# Nanobody variants against a cupin domain protein

The target was a cupin domain-containing protein from Geodermatophilaceae: MATVPGVRRVRLSPREITAFGSRGVSMVSLARVPEPVPGFAVHLATFAAGAVVGRHETRLWQLFAVISGEGWAAGADDVRVPLAAGDAVLWQPGELHESGSGTGMVALVVESPVSPVPDEG

The starting nanobody, numbered sequentially rather than by an antibody scheme, was: EVQLVESGGGLVQPGGSLTLSCAASGFTYSNHIDAWYRQAPGKKRELVAYITSSGSTSYMDSVKGRFTISRDNAKNSVYLQMNSLRAEDTAVYYCAKFPRGLYVARKKKTAYWGQGTLVTVSS

Folding the sequences together gives this model.
Amino acid sequence: MATVPGVRRVRLSPREITAFGSRGVSMVSLARVPEPVPGFAVHLATFAAGAVVGRHETRLWQLFAVISGEGWAAGADDVRVPLAAGDAVLWQPGELHESGSGTGMVALVVESPVSPVPDEG
Amino acid sequence: EVQLVESGGGLVQPGGSLTLSCAASGFTYSNHIDAWYRQAPGKKRELVAYITSSGSTSYMDSVKGRFTISRDNAKNSVYLQMNSLRAEDTAVYYCAKFPRGLYVARKKKTAYWGQGTLVTVSS
């Protein structure tokens, strides 16, 4: 069966923070770029109810992490994947992509010339 | 092993109604998104509706006001009530479950899928 690669849901590994007497804090690393690279950027995108970022190519690796609310993302196969707070997707350079929300969301967007998600890609 | 089984498809006249059901077994995640997708012949699979663990729902534009997604956790089942059906709704409908929250590193896929149920809307 032939398939077009879809958007990949990024596996995020949480860890509890116990240093400095901390408790009740879980940290998830979203992106890691070990050396400074030109074109690295982080954005906060606020989607109103019914909002869409129309289908287009990304120039860079793009990590899209939902901070609050719910929405969807689609990659090269143009198949929407539903997302809610704590979910993230990764698009590769040149990939056609689209995102949106029915009821609203806030998303963190990381753009990088190298993959910000090591070997998970 | 997680299995999702859709039922309730069939032949219906335009303007008619159907209720699709998705029964799950082996799925143990408590915080997840349930979704219905559909795929018409020669077309891409499209997201029809989804419901989050908190109960928030969202629908594709062409089905808003006609379709309703719901979930019965006691029966481990998800439903799609389809009213005012149109010829354009003809498709194989699939249910999907998207585990939510923090992923376990050893998991290899982001969603579980059923085998599909055919809905035909024809006069």

Every structure and every effect on binding described here was predicted by computation, not measured.

1. The first design changed A to K at position 35 in CDR1, S to R at 58 in CDR2 and A to S at 105 in CDR3. Predicted affinity fell sharply from the start. The original residues had only grazed the target, at P82, at E70 and G102, and at R11, respectively, and the variant had no reliable bound structure. Long, charged side chains may have crowded the interface, but no single mutation could be blamed.

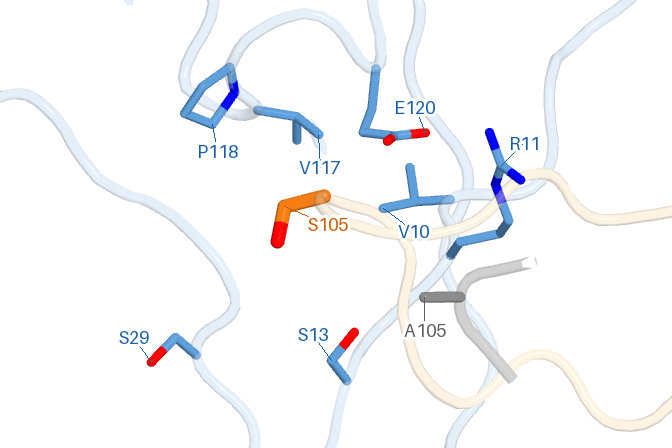
A to S at 105 near target R11 and S13, overlaid on the earlier pose, with the old side chain gray, the new one orange and target residues blue. Each close-up shows one of several predicted models, with close polar atoms joined by dashes; a bond that most other predictions lack is treated as absent in the text.

2. Changing T to S at position 110, in CDR3 of the starting nanobody, left predicted binding essentially unchanged. Both side chains rested against target R9, which suggested that threonine's extra methyl group added little. The mutation was not kept.

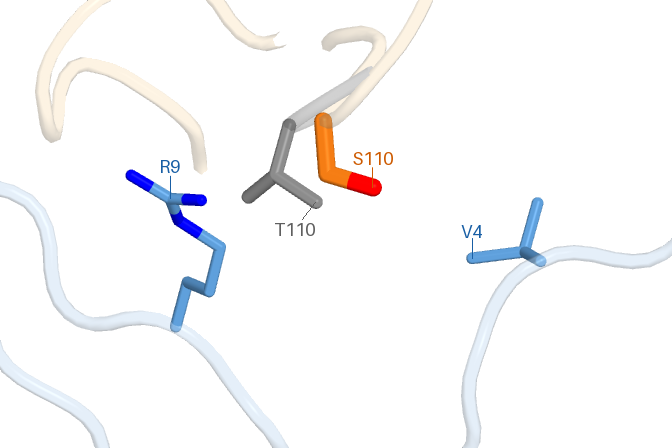
T to S at 110, with target V4 and R9.

3. This design combined I to E at position 33 in CDR1 with Y to L at 103 and T to R at 110 in CDR3. The modelled interaction got much weaker. I33 had lain against target P82, L83 and A84, Y103 against R9 and R11, and T110 against R9; the new contacts were too uncertain to read. A carboxylate on a nonpolar patch and an arginine facing another arginine were both plausible costs.

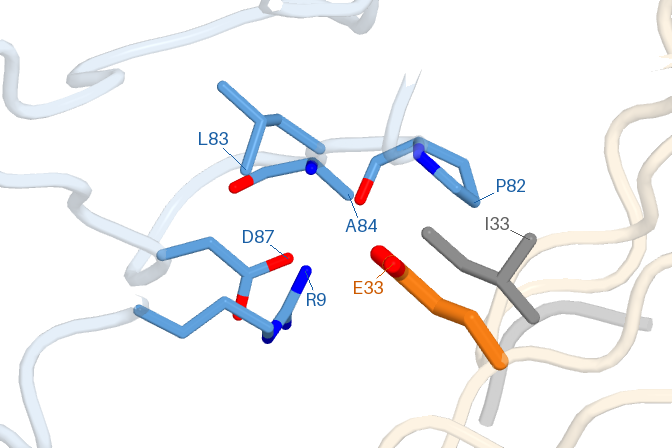
I to E at 33, with target P82, L83 and A84.

4. With A to D at position 35, F to R at 98 in CDR3 and T to S at 110, predicted binding was greatly reduced. F98 had covered V81 and P82 on a target strand, with A35 just reaching P82. No dependable complex emerged for the variant. Since serine at 110 had been tolerated alone, the two new charges beside that nonpolar surface were the likelier causes.

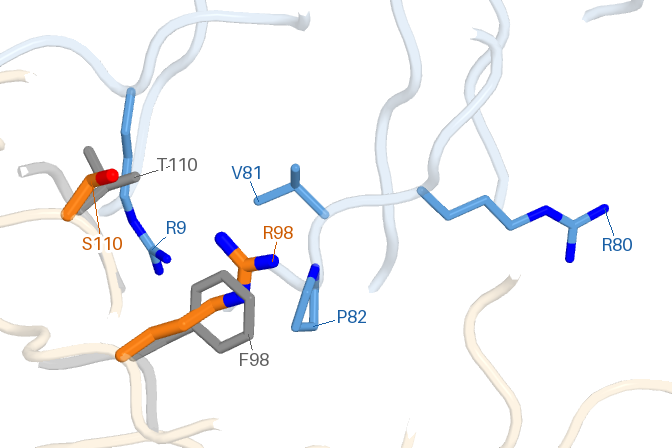
F to R at 98 and T to S at 110, overlaid on the earlier pose, with target R9, V81 and P82.

5. A lone mutation, F to L at position 98, was expected to hurt binding. Phenylalanine had contacted both target V81 and P82, whereas leucine held only P82. The binder's R100 gained a contact with target D87, evidently without making up the loss. Being hydrophobic did not seem sufficient here: the broad ring probably mattered because it spanned two neighboring residues.

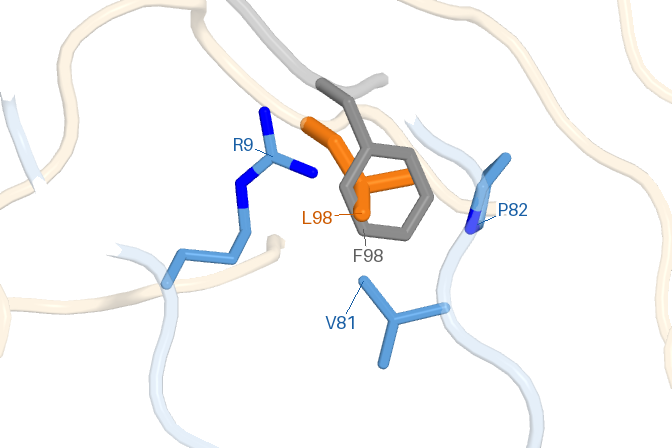
F to L at 98, with target R9, V81 and P82.

6. Three CDR3 mutations came together, Y to D at position 103, K to D at 107 and T to D at 110, and predicted affinity dropped steeply. Y103 and T110 had leaned on target arginines, while K107 had no consistent partner. Aspartates might look like natural matches for R9 and R11, yet the variant could not be placed with confidence. Short acids may have paid the cost of shedding water without reaching a good salt bridge geometry.

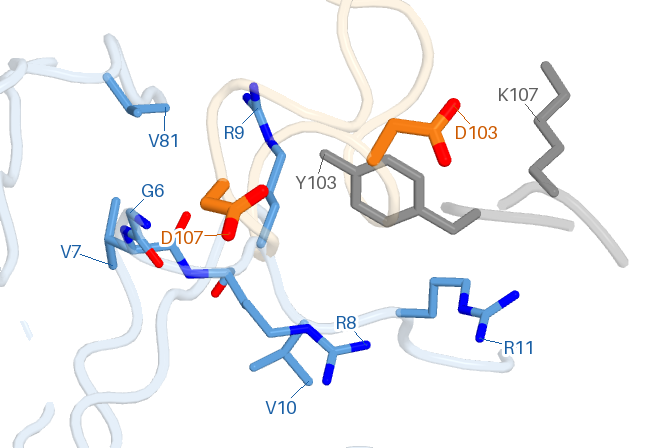
Y to D at 103 and K to D at 107, overlaid on the earlier pose, with target R8, R9 and R11.

7. Changing S to R at position 58, along with G to E at 101 and K to D at 108 in CDR3, made the modelled interaction far weaker. S58 had brushed target E70 and G102, G101 had brushed G86 and D87, and K108 had made no lasting contact. The new binding geometry was unresolved. Repulsion between E101 and target D87 was one possibility, and the bulk of R58 another.

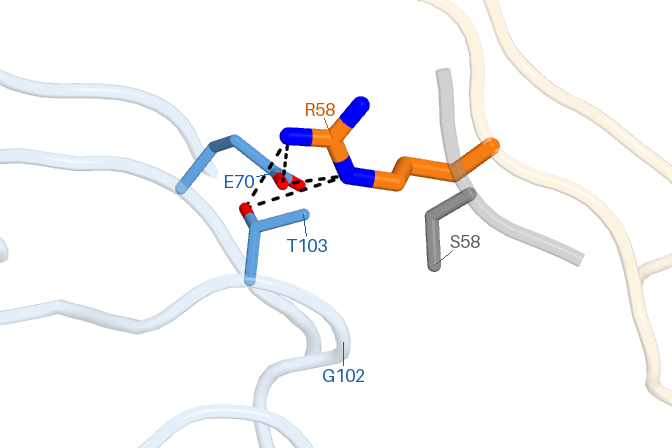
S to R at 58, with target E70, G102 and T103.

8. The next design carried I to F at position 33, plus R to Y at 100 and K to H at 107 in CDR3. It was expected to hurt binding badly. I33 had fitted against target P82 through A84, and R100 had hydrogen-bonded to the backbone of target A85. Either aromatic ring might have fitted poorly, but with no trustworthy structure for the variant, this remained a guess.

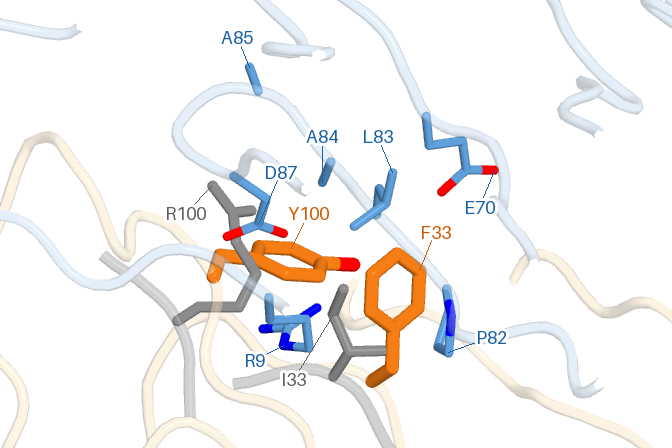
I to F at 33 and R to Y at 100, with target P82, A84, A85 and D87.

9. On its own, Y to L at position 103 made no appreciable difference to predicted affinity. Tyrosine had pressed against target R9 and R11, while leucine only skimmed R11. The ring's contacts thus appeared dispensable, which pointed to the other two mutations as the likelier trouble in design 3. The start remained the best design so far.

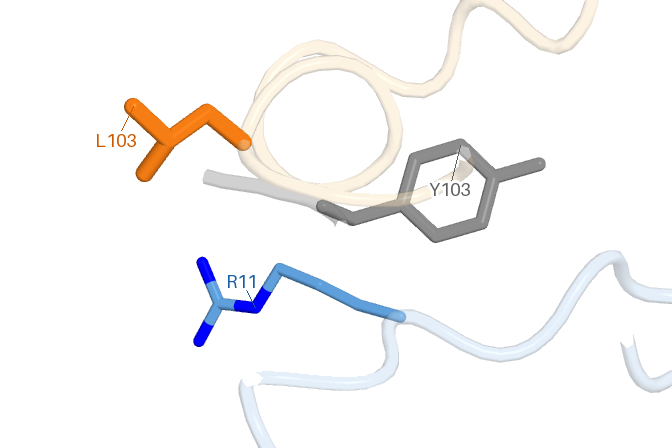
Y to L at 103 beside target R11, with the old binder overlaid on the new pose.

10. Predicted binding was severely reduced when F to L at position 98 was joined by Y to D at 103 and A to W at 105.

Those original residues had met target V81 and P82, R9 and R11, and, lightly, R11. The variant found no convincing arrangement on the target. Leucine at 98 had already been costly alone, and the new charge or the bulky tryptophan probably deepened the loss.

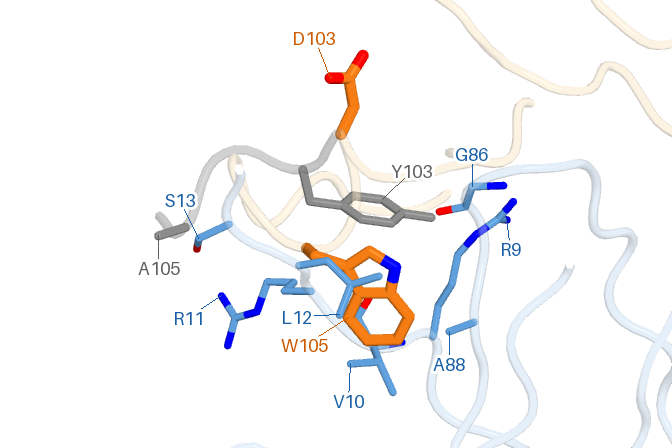
A to W at 105 and Y to D at 103, overlaid on the earlier pose, with target R9, R11 and L12.

11. With I to V at position 33, the modelled interaction got weaker. Isoleucine had reached target P82, L83 and A84, but valine, one carbon smaller, retained only P82. A new contact between the binder's Y103 and target L12 did not compensate. As at position 98, a smaller hydrophobic residue seemed to cover too little of the strand.

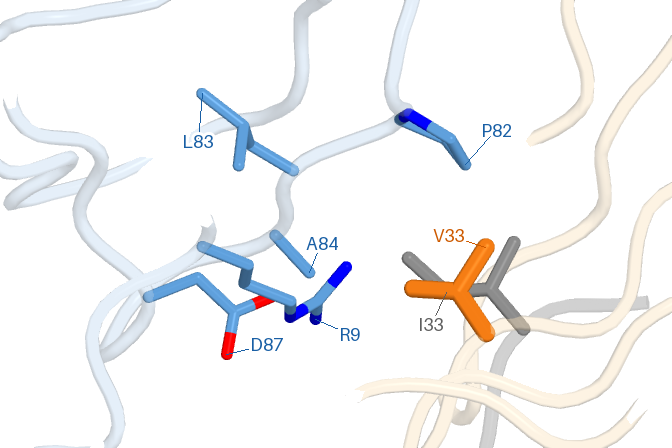
I to V at 33, with target P82, L83 and A84.

12. After a change of Y to R at position 50 in CDR2, predicted affinity fell a long way. Tyrosine had nestled against target E70, G71 and P82, hydrogen-bonding to E70 and to the G71 backbone. Arginine could in principle pair with E70, but no credible bound structure resulted. The site seemed to need the ring's shape more than an opposite charge.

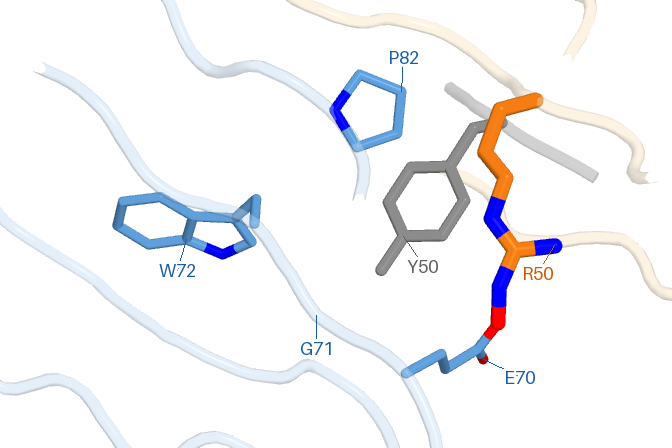
Y to R at 50, with target E70, G71 and P82.

13. Still built on the start, this design changed S to D at position 58, and Y to V at 103 and V to I at 104 in CDR3. Predicted binding was improved. Where serine had made only glancing contact, D58 sat against target G102 and hydrogen-bonded to its backbone. V103 merely grazed target R11, L12 and S13, I104 had no stable partner, and Y50 lost its bond to the backbone of target G71. D58 was the most plausible contributor, though it was never tested alone. All three mutations were carried forward in the new best design so far.

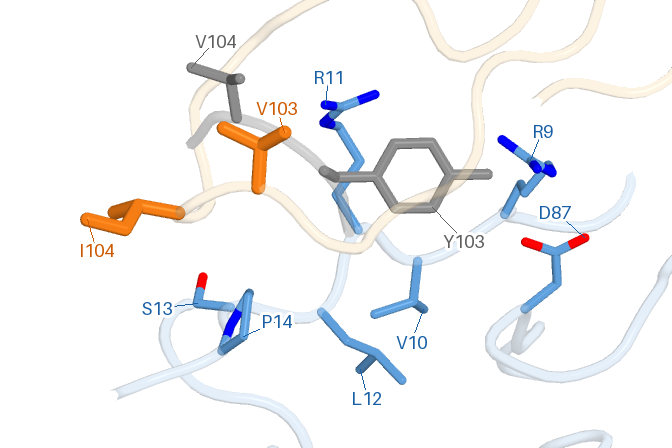
Y to V at 103 and V to I at 104, with target R9, R11, L12 and S13.

14. Design 13 then received R to S at position 100, and predicted affinity rose. In that background, arginine had formed a salt bridge with target D87 as well as its hydrogen bond to the A85 backbone. Serine hydrogen-bonded to D87 instead, the binder's G101 backbone bonded to D87 too, and L102 settled against target V28. The small side chain may have let the loop sit closer, outweighing the lost salt bridge. This became the best design so far.

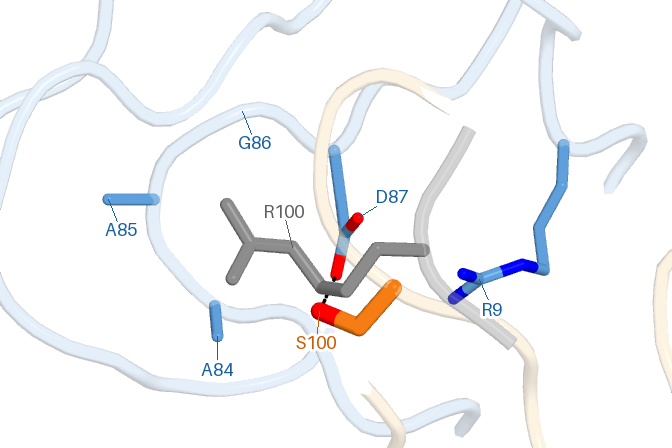
R to S at 100, with target A85, G86 and D87.

15. Adding T to Y at position 110 to design 14 left the modelled interaction about as strong as before. Tyrosine preserved the contacts with target R9 and R11 and added a hydrogen bond to E120. Such a bond may gain little if it simply replaces bonds to water. Threonine was retained.

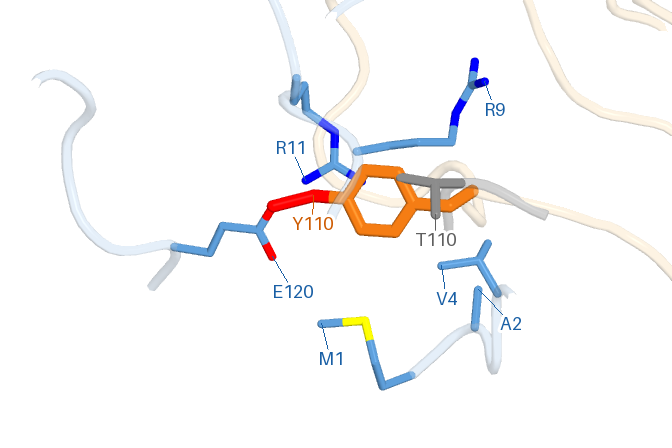
T to Y at 110, with target R9, R11 and E120.

16. Changing V to L at position 103 was expected neither to help nor to hurt, relative to design 14. Both residues made only faint contact with target P14, consistent with a peripheral position where an extra carbon had little to do. Valine stayed.

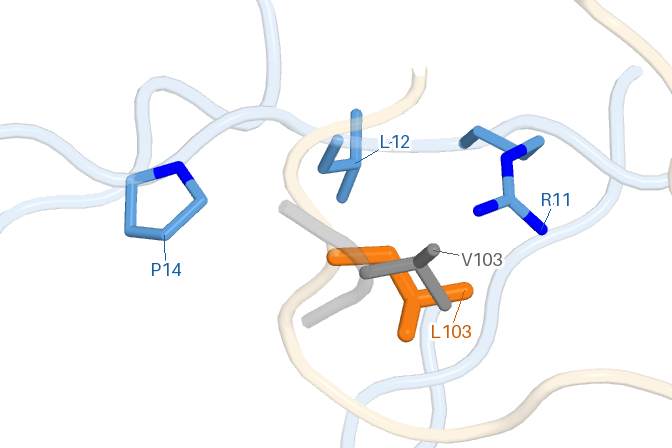
V to L at 103, with target R11, L12 and P14.

17. With G to A at position 101, predicted affinity held roughly level with design 14. Alanine kept the backbone hydrogen bond to target D87, touched L12 and formed a backbone-to-backbone bond with it. However, S100 lost its bond to target D87 and L102 lost its contact with V28. The gains and losses appeared to cancel, and glycine was kept.

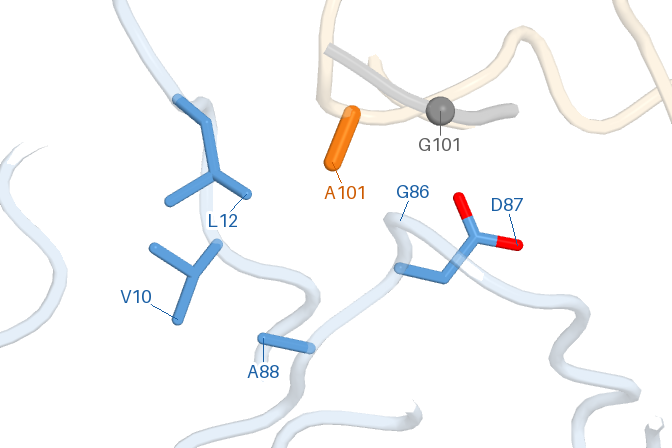
G to A at 101 near target L12 and D87, with the old binder overlaid on the new pose.

Design 14 was the best overall, with a confidently modelled interface and far better predicted binding than the start. It carried S to D at 58, R to S at 100, Y to V at 103 and V to I at 104: EVQLVESGGGLVQPGGSLTLSCAASGFTYSNHIDAWYRQAPGKKRELVAYITSSGSTDYMDSVKGRFTISRDNAKNSVYLQMNSLRAEDTAVYYCAKFPSGLVIARKKKTAYWGQGTLVTVSS

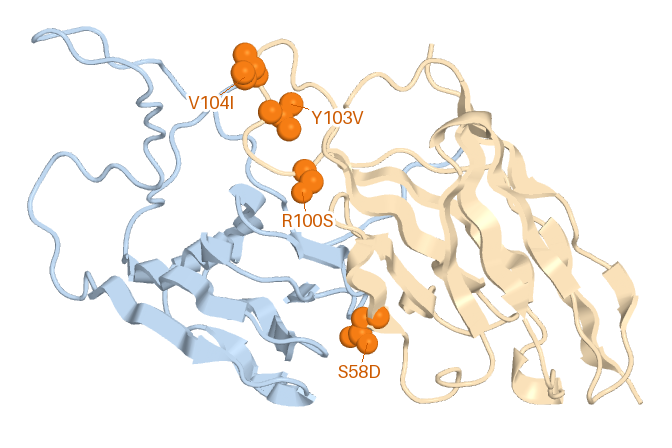
The final complex, with the target pale blue, the binder pale orange and side chains that differ from the start as orange spheres.

The predictions favored a binder that covered the target strand around P82 with well-fitted hydrophobic and aromatic side chains. I33, Y50, F98 and framework L47 all converged on that proline. Isoleucine was preferred to valine at 33, phenylalanine to leucine at 98, and tyrosine strongly to arginine at 50. Nearby, two untested framework residues added polar contacts: Y37 with the backbone of target R80, and K44 with target D78.

Around that core, the predictions favored short polar side chains: serine at 100, which shared target D87 with the G101 backbone, and probably aspartate at 58, against the backbone of target G102. Positions 103 and 110 accepted several uncharged residues, and 101 accepted alanine. The things to avoid were shrinking the core residues or replacing them with charged ones and, judging only from combined mutations, loading CDR3 with acids, even beside the target's arginines.